The starting design was a 121-residue nanobody that sat against a bacterial HicB family protein, engaging it with all three complementarity-determining regions (CDRs) and part of the framework.

Target sequence: MLVKAEAYYDGKFWCARGIGADFFTQGRTLDELLRNAKEAAGLHFAGSRPRGKALTLLLLSETEVPRGKTAAG

Starting design: EVQLLESGGGEVQPGGSLRLSCAASGFTISDYAMSWYRQAPGKQREWVSTITYDGRPFYAESVKGRFTISRDNAKNTLYLQMSSLRAEDTAVYYCAAYGYEDDSSPPKYYWGQGTLVTVKP

Structure prediction before any mutation:
Amino acid sequence: MLVKAEAYYDGKFWCARGIGADFFTQGRTLDELLRNAKEAAGLHFAGSRPRGKALTLLLLSETEVPRGKTAAG
Amino acid sequence: EVQLLESGGGEVQPGGSLRLSCAASGFTISDYAMSWYRQAPGKQREWVSTITYDGRPFYAESVKGRFTISRDNAKNTLYLQMSSLRAEDTAVYYCAAYGYEDDSSPPKYYWGQGTLVTVKP
């Protein structure tokens, strides 16, 4: 079962909110966020998860790629 | 120590409005993500809304456009303005802070005791 969440950094913590599923969590690092988001998704779907079906988390984050600066002389 | 005290719950007719408040002590709410959760009878506790460290609000799909989360940093108080209330919004509403006591501890939720909102059918 695929579960999606949007991630963003709020200046202090990484945050994740579910897409199509109403959960929210955070972490100090992306690794911690991923662990916490897996736990939150698991708890959110605990009663509705098909037996024998793995829960897969897709964590999405939009970030701007800076344009290259012109090298100074 | 850390305390969260909710107030403002009550009975309201469908289409009505309520404002919930959550007074925090023992920490500064603007340093953390602050959330509202709710639990209806016989159901699991569900996320309603969060305002993050940078002040951005997020909402569960079922309340988007009807509820507004905000905070007053000077009063160390979190708010949930609820409007266009429906019978399915009936629940105990909980204020929550998610954060770390220190750098060596796992993060945890700090919960208030809850305030009941009843929307009459």

All structures and binding outcomes were computed, and none was measured in an assay. Residues are numbered sequentially along each chain, not by an antibody scheme.

The binder's CDR2 lay across target Tyr8, Asp10, Arg17 and Phe24, while its framework residue Trp47 rested on target Asp22, Phe23 and Phe24. CDR1 reached a target loop at Lys12, and CDR3 met Phe13, Gln26, Arg28 and a neighbouring helix. Each variant was made from, and compared with, the best design so far, termed the template.

## Variant 1: positions 31 and 33

Glutamate in place of Asp31, with asparagine in place of Ala33, made predicted binding stronger. The longer Glu31 kept a backbone hydrogen bond to target Lys12 and added a salt bridge. Where alanine had only grazed target Gln26, Asn33 hydrogen-bonded to Gln26 and Asp10 and lay against Phe13. Either edit could have been responsible, and both were carried forward.

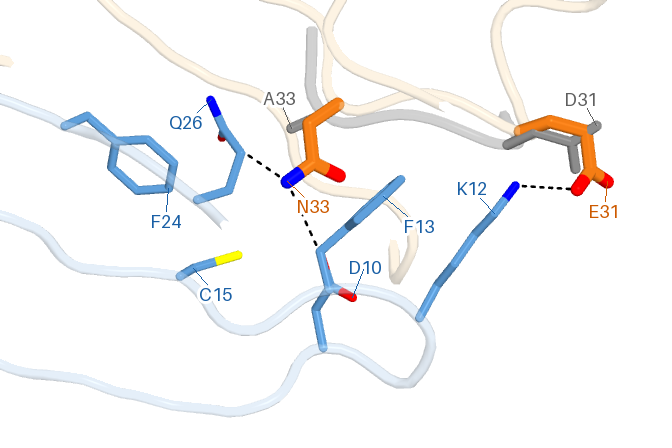
Glu31 and Asn33 near target Asp10, Lys12, Phe13 and Gln26, with old side chains gray, new ones orange and target residues blue. The close-ups each come from a single predicted structure, whose polar contacts are dashed; the text follows the consensus of the predictions, so the two can differ.

## Variant 2: position 52

In CDR2, tyrosine in place of Thr52 greatly weakened predicted binding. Threonine had hydrogen-bonded to target Tyr8 and fitted against Asp10 and Phe24. The variant could not be placed reliably, suggesting too little room for an aromatic ring.

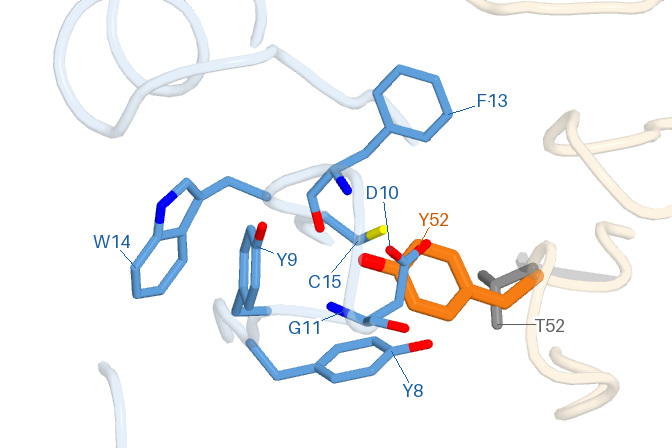
Tyrosine in place of Thr52, overlaid on the template's pose near target Tyr8, Asp10 and Cys15.

## Variant 3: position 56

Carrying valine in place of Arg56, the binder formed a weaker predicted interaction than the template. Arginine had lain along target Tyr8, which valine scarcely reached, and binder Thr52 lost contact with target Phe24. Side-chain length probably mattered here.

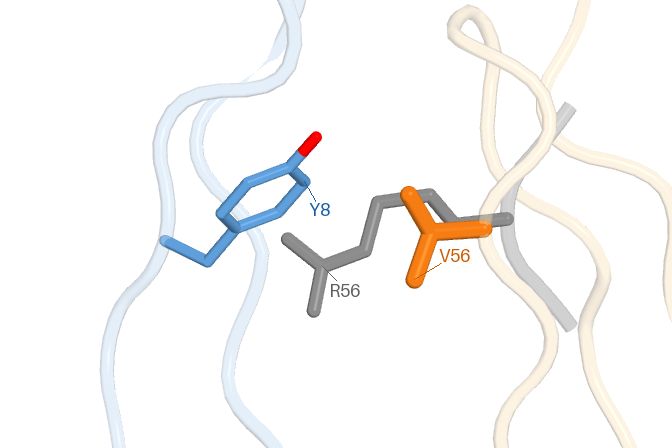
Valine in place of Arg56, beside target Tyr8.

## Variant 4: positions 33 and 54

Tryptophan in place of Asn33, with tyrosine in place of Asp54, made predicted binding much weaker, and no dependable pose emerged. The edits removed a like-charge pairing between Asp54 and target Asp10, but also the hydrogen-bonding amide of Asn33. Either large ring may have crowded the target's loop.

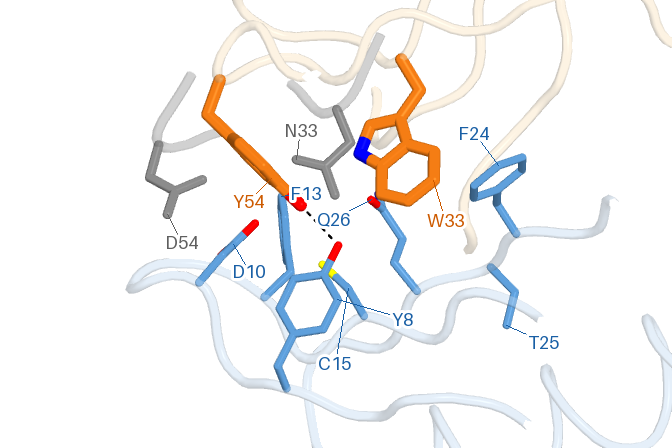
The new Trp33 and Tyr54, with target Tyr8, Asp10, Phe13 and Gln26.

## Variant 5: positions 31 and 58

Across CDR1 and CDR2, arginine in place of Glu31 and proline in place of Phe58 weakened predicted binding. Arg31 retained the backbone hydrogen bond to target Lys12 but, being positive, lost the salt bridge. Pro58 still touched target Arg17 and Phe24 but no longer Tyr8, which also lost contacts with binder Thr52 and Arg56. Both edits plausibly contributed.

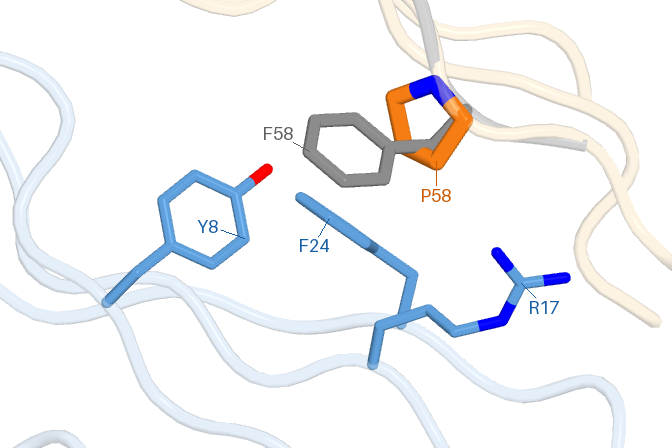
Proline in place of Phe58, with target Tyr8, Arg17 and Phe24.

## Variant 6: positions 33 and 98

With alanine in place of Asn33 and leucine in place of Tyr98, the binder was predicted to bind less well than the template. Alanine gave up the hydrogen bonds to target Asp10 and Gln26. Tyr98 had covered target Phe13, Gln26 and Gly27 and bonded to the Gln26 backbone, whereas leucine only leaned on Gln26. Neither smaller residue reached Phe13, a possible cause of the decline.

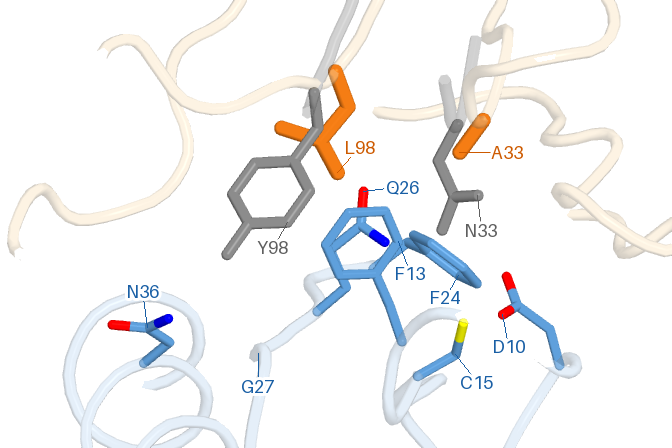
The new Ala33 and Leu98 among target Asp10, Phe13, Gln26 and Gly27.

## Variant 7: positions 58 and 98

Histidine in place of Phe58, with leucine in place of Tyr98, made predicted binding weaker. Histidine preserved the packing against target Tyr8, Arg17 and Phe24 and added a hydrogen bond to Tyr8. Leucine again lost target Phe13, Gly27 and the backbone bond, making it the likelier cause, although it was not tested alone.

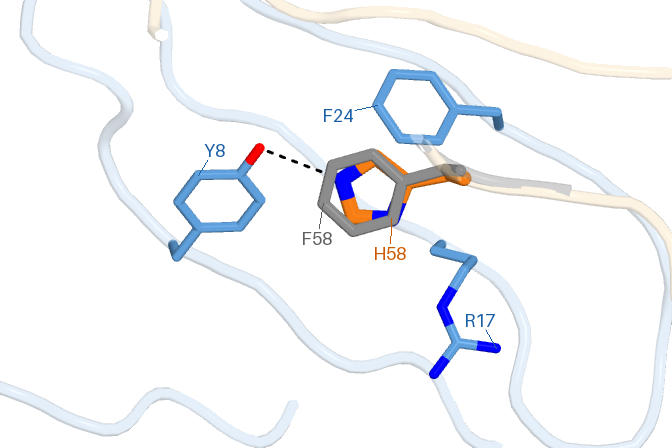
Histidine in place of Phe58, with target Tyr8, Arg17 and Phe24.

## Variant 8: positions 31 and 33

In CDR1, tryptophan in place of Glu31 and tyrosine in place of Asn33 sharply weakened predicted binding, leaving the binder's placement uncertain. Tryptophan could not replace the salt bridge to target Lys12, and tyrosine may have been too bulky for the space beside target Phe13 and Gln26.

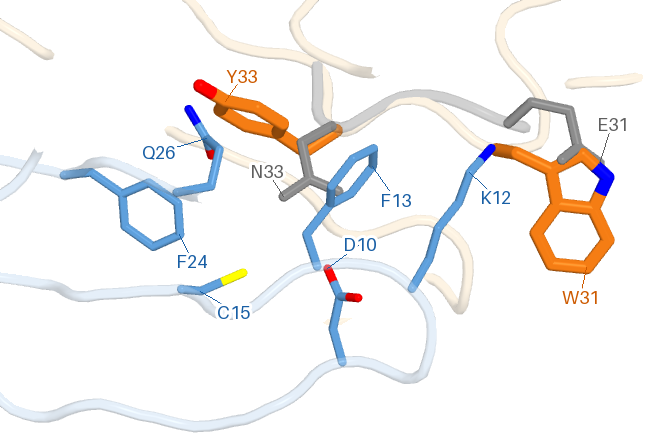
The new Trp31 and Tyr33, overlaid on the template's pose near target Lys12, Phe13 and Gln26.

## Variant 9: position 58

Carrying leucine in place of Phe58, the binder formed a far weaker predicted interaction than the template. Leucine kept contact with target Phe24 but lost Tyr8 and Arg17. Hydrophobicity alone appeared insufficient where the ring had spanned three strand residues.

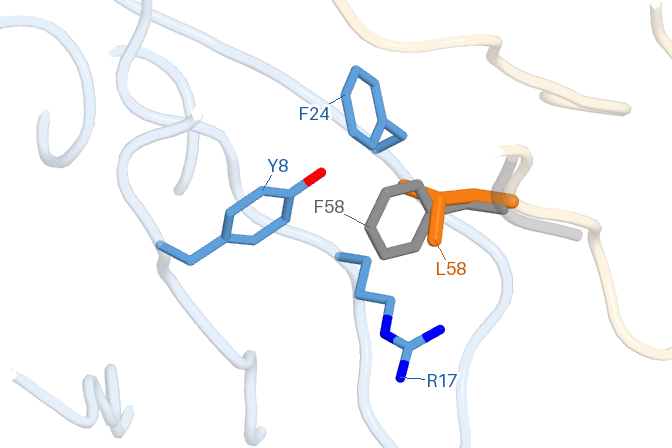
Leucine in place of Phe58, with target Tyr8, Arg17 and Phe24.

## Variant 10: positions 98 and 100

Histidine in place of Tyr98, with methionine in place of Tyr100, made predicted binding much weaker. The two tyrosines had together covered target Lys12, Phe13 and Gln26 through Arg28. Their replacements yielded no reliable pose, suggesting that at least one tyrosine anchored CDR3.

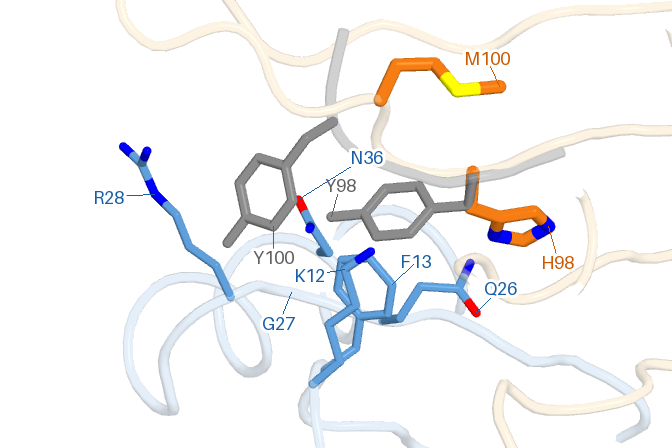
The new His98 and Met100, overlaid on the template's pose near target Phe13, Gln26 and Arg28.

## Variant 11: positions 31 and 98

Across CDR1 and CDR3, aspartate in place of Glu31 and tryptophan in place of Tyr98 greatly weakened predicted binding, and the complex could not be modelled with confidence. Because the starting design had accommodated Asp31, suspicion fell on tryptophan, which is larger than tyrosine and lacks its hydroxyl.

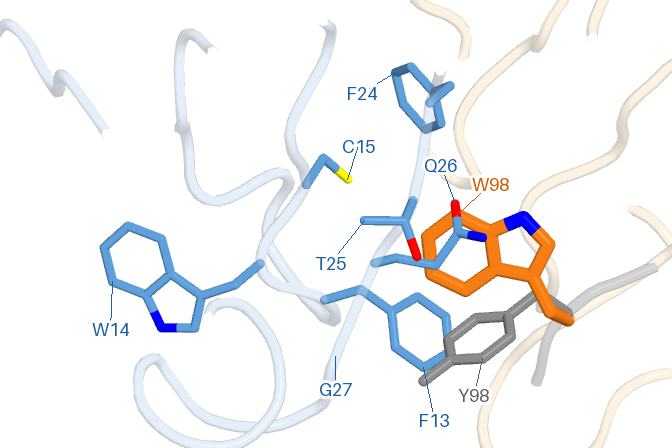
Tryptophan in place of Tyr98, overlaid on the template's pose near target Phe13, Gln26 and Gly27.

## Variant 12: positions 33 and 106

With isoleucine in place of Asn33 and tyrosine in place of Pro106, the binder formed a stronger predicted interaction than the template. Ile33 lost the hydrogen bonds to target Asp10 and Gln26 but nestled against Phe13 and Gln26, while binder Tyr98 gained a hydrogen bond to the backbone of target Arg28. Position 106 only brushed Arg28 before and after, so nonpolar packing at 33 was the likelier, though unproven, explanation. Both edits entered the template.

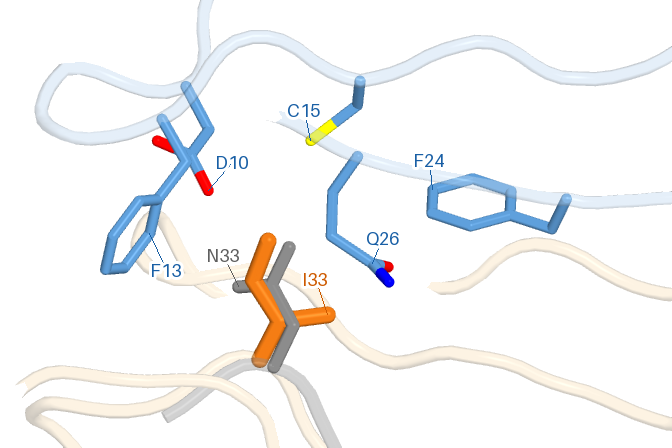
Isoleucine in place of Asn33, with target Asp10, Phe13 and Gln26.

## Variant 13: position 58

Glutamate in place of Phe58 made predicted binding stronger. It maintained the packing against target Tyr8, Arg17 and Phe24, adding a hydrogen bond to Tyr8 and a salt bridge with Arg17. It also approached the like charge of target Glu6, a cost perhaps offset by a new salt bridge between Glu6 and binder Arg56. This variant became the template.

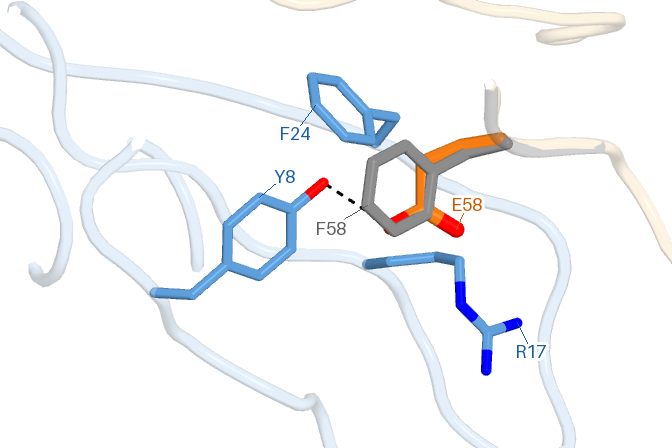
Glutamate in place of Phe58, with target Tyr8, Arg17 and Phe24.

## Variant 14: positions 58 and 98

Across CDR2 and CDR3, phenylalanine in place of Glu58 and leucine in place of Tyr98 greatly weakened predicted binding. The salt bridges to target Arg17 and Glu6 disappeared. Leu98 touched target Gln26 and bonded to it through its own backbone, but left Phe13 and Gly27. Losses at the two sites probably compounded.

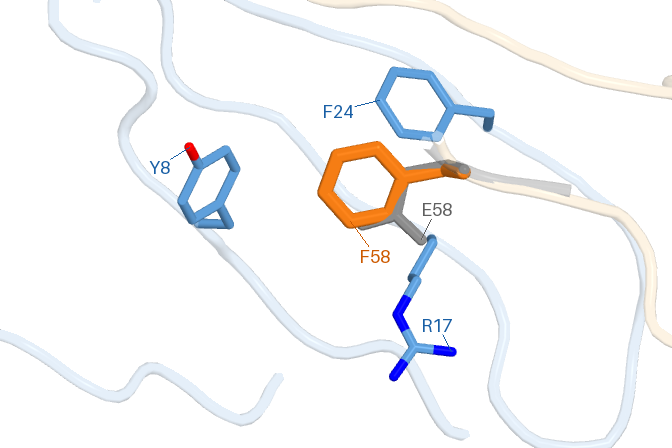
Phenylalanine in place of Glu58, with target Tyr8, Arg17 and Phe24.

## Variant 15: positions 54 and 58

Carrying glycine in place of Asp54 and tyrosine in place of Glu58, the binder was predicted to bind far more weakly than the template. Tyrosine lacked the charge to pair with target Arg17, and glycine may have loosened CDR2 beside target Asp10. Without a trustworthy pose, both explanations remained conjectural.

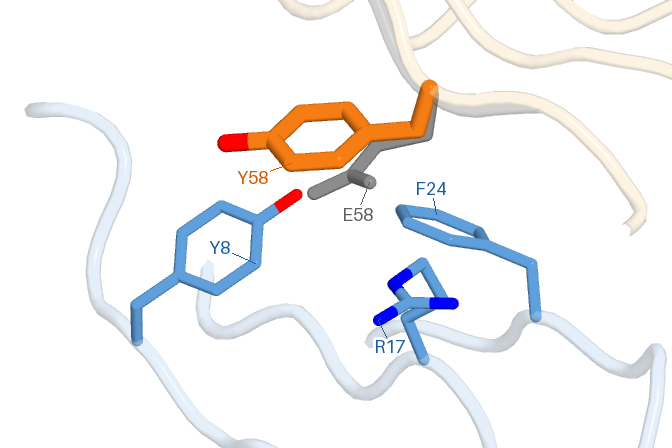
Tyrosine in place of Glu58, overlaid on the template's pose near target Tyr8, Arg17 and Phe24.

## Variant 16: position 98

Proline in place of Tyr98 made predicted binding much weaker. Proline held no stable target contact and the binder shifted, separating its Glu31 from target Lys12 and its Ile33 from target Phe13. Losing the aromatic ring, constraining the backbone, or both, apparently unsettled CDR1 as well.

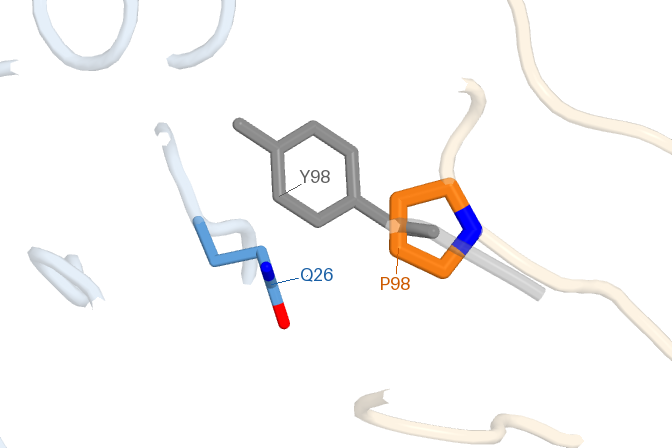
Proline in place of Tyr98 near target Gln26, with the template overlaid on the new pose.

## Variant 17: positions 58 and 98

Across CDR2 and CDR3, histidine in place of Glu58 and leucine in place of Tyr98 sharply weakened predicted binding. Histidine kept the hydrogen bond to target Tyr8, but the salt bridges to Arg17 and Glu6 were lost. Leucine reached only target Gln26, and binder Tyr100 parted from target Lys12. Both edits probably played a part.

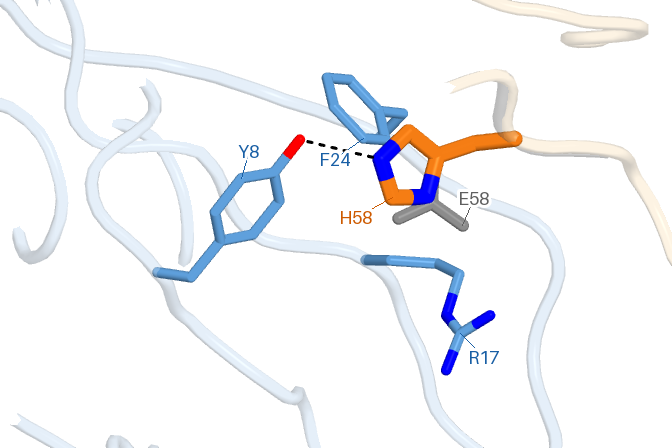
Histidine in place of Glu58, with target Tyr8, Arg17 and Phe24.

## What the predictions favored

Variant 13 ranked highest, with a confidently modelled interface and much stronger predicted binding than the starting design. It carried Glu31, Ile33, Glu58 and Tyr106.

Final design: EVQLLESGGGEVQPGGSLRLSCAASGFTISEYIMSWYRQAPGKQREWVSTITYDGRPEYAESVKGRFTISRDNAKNTLYLQMSSLRAEDTAVYYCAAYGYEDDSSYPKYYWGQGTLVTVKP

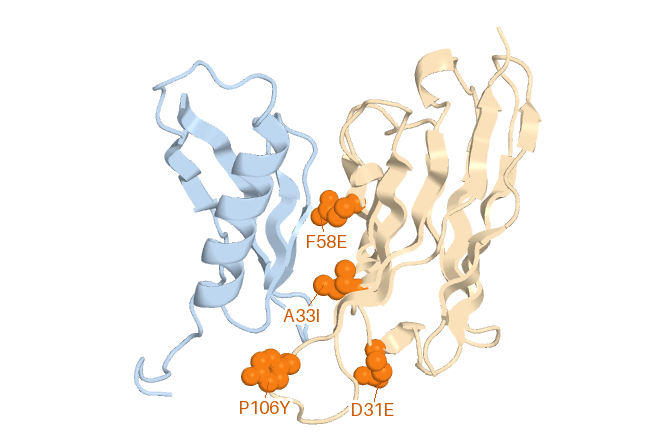
The final complex, with the target pale blue, the binder pale orange and side chains differing from the start as orange spheres.

The predictions favored a binder that combined close packing with charge pairing. Glutamate at 58 had the clearest support, spanning target Tyr8, Arg17 and Phe24 while complementing the arginine's charge. Single edits also supported the compact Thr52, the long Arg56 against target Tyr8, and the aromatic Tyr98 over target Phe13, Gln26 and Gly27. Paired edits pointed less firmly to glutamate at 31 facing target Lys12, a medium-sized residue such as isoleucine at 33, and tyrosine at 100. Binder Trp47 and Tyr53 packed broadly but were never varied.

The predictions disfavored tyrosine at 52, valine at 56, leucine at 58 and proline at 98. Large aromatics at 33 and every other tested replacement of Tyr98 also accompanied weaker predicted binding, although always alongside a second edit.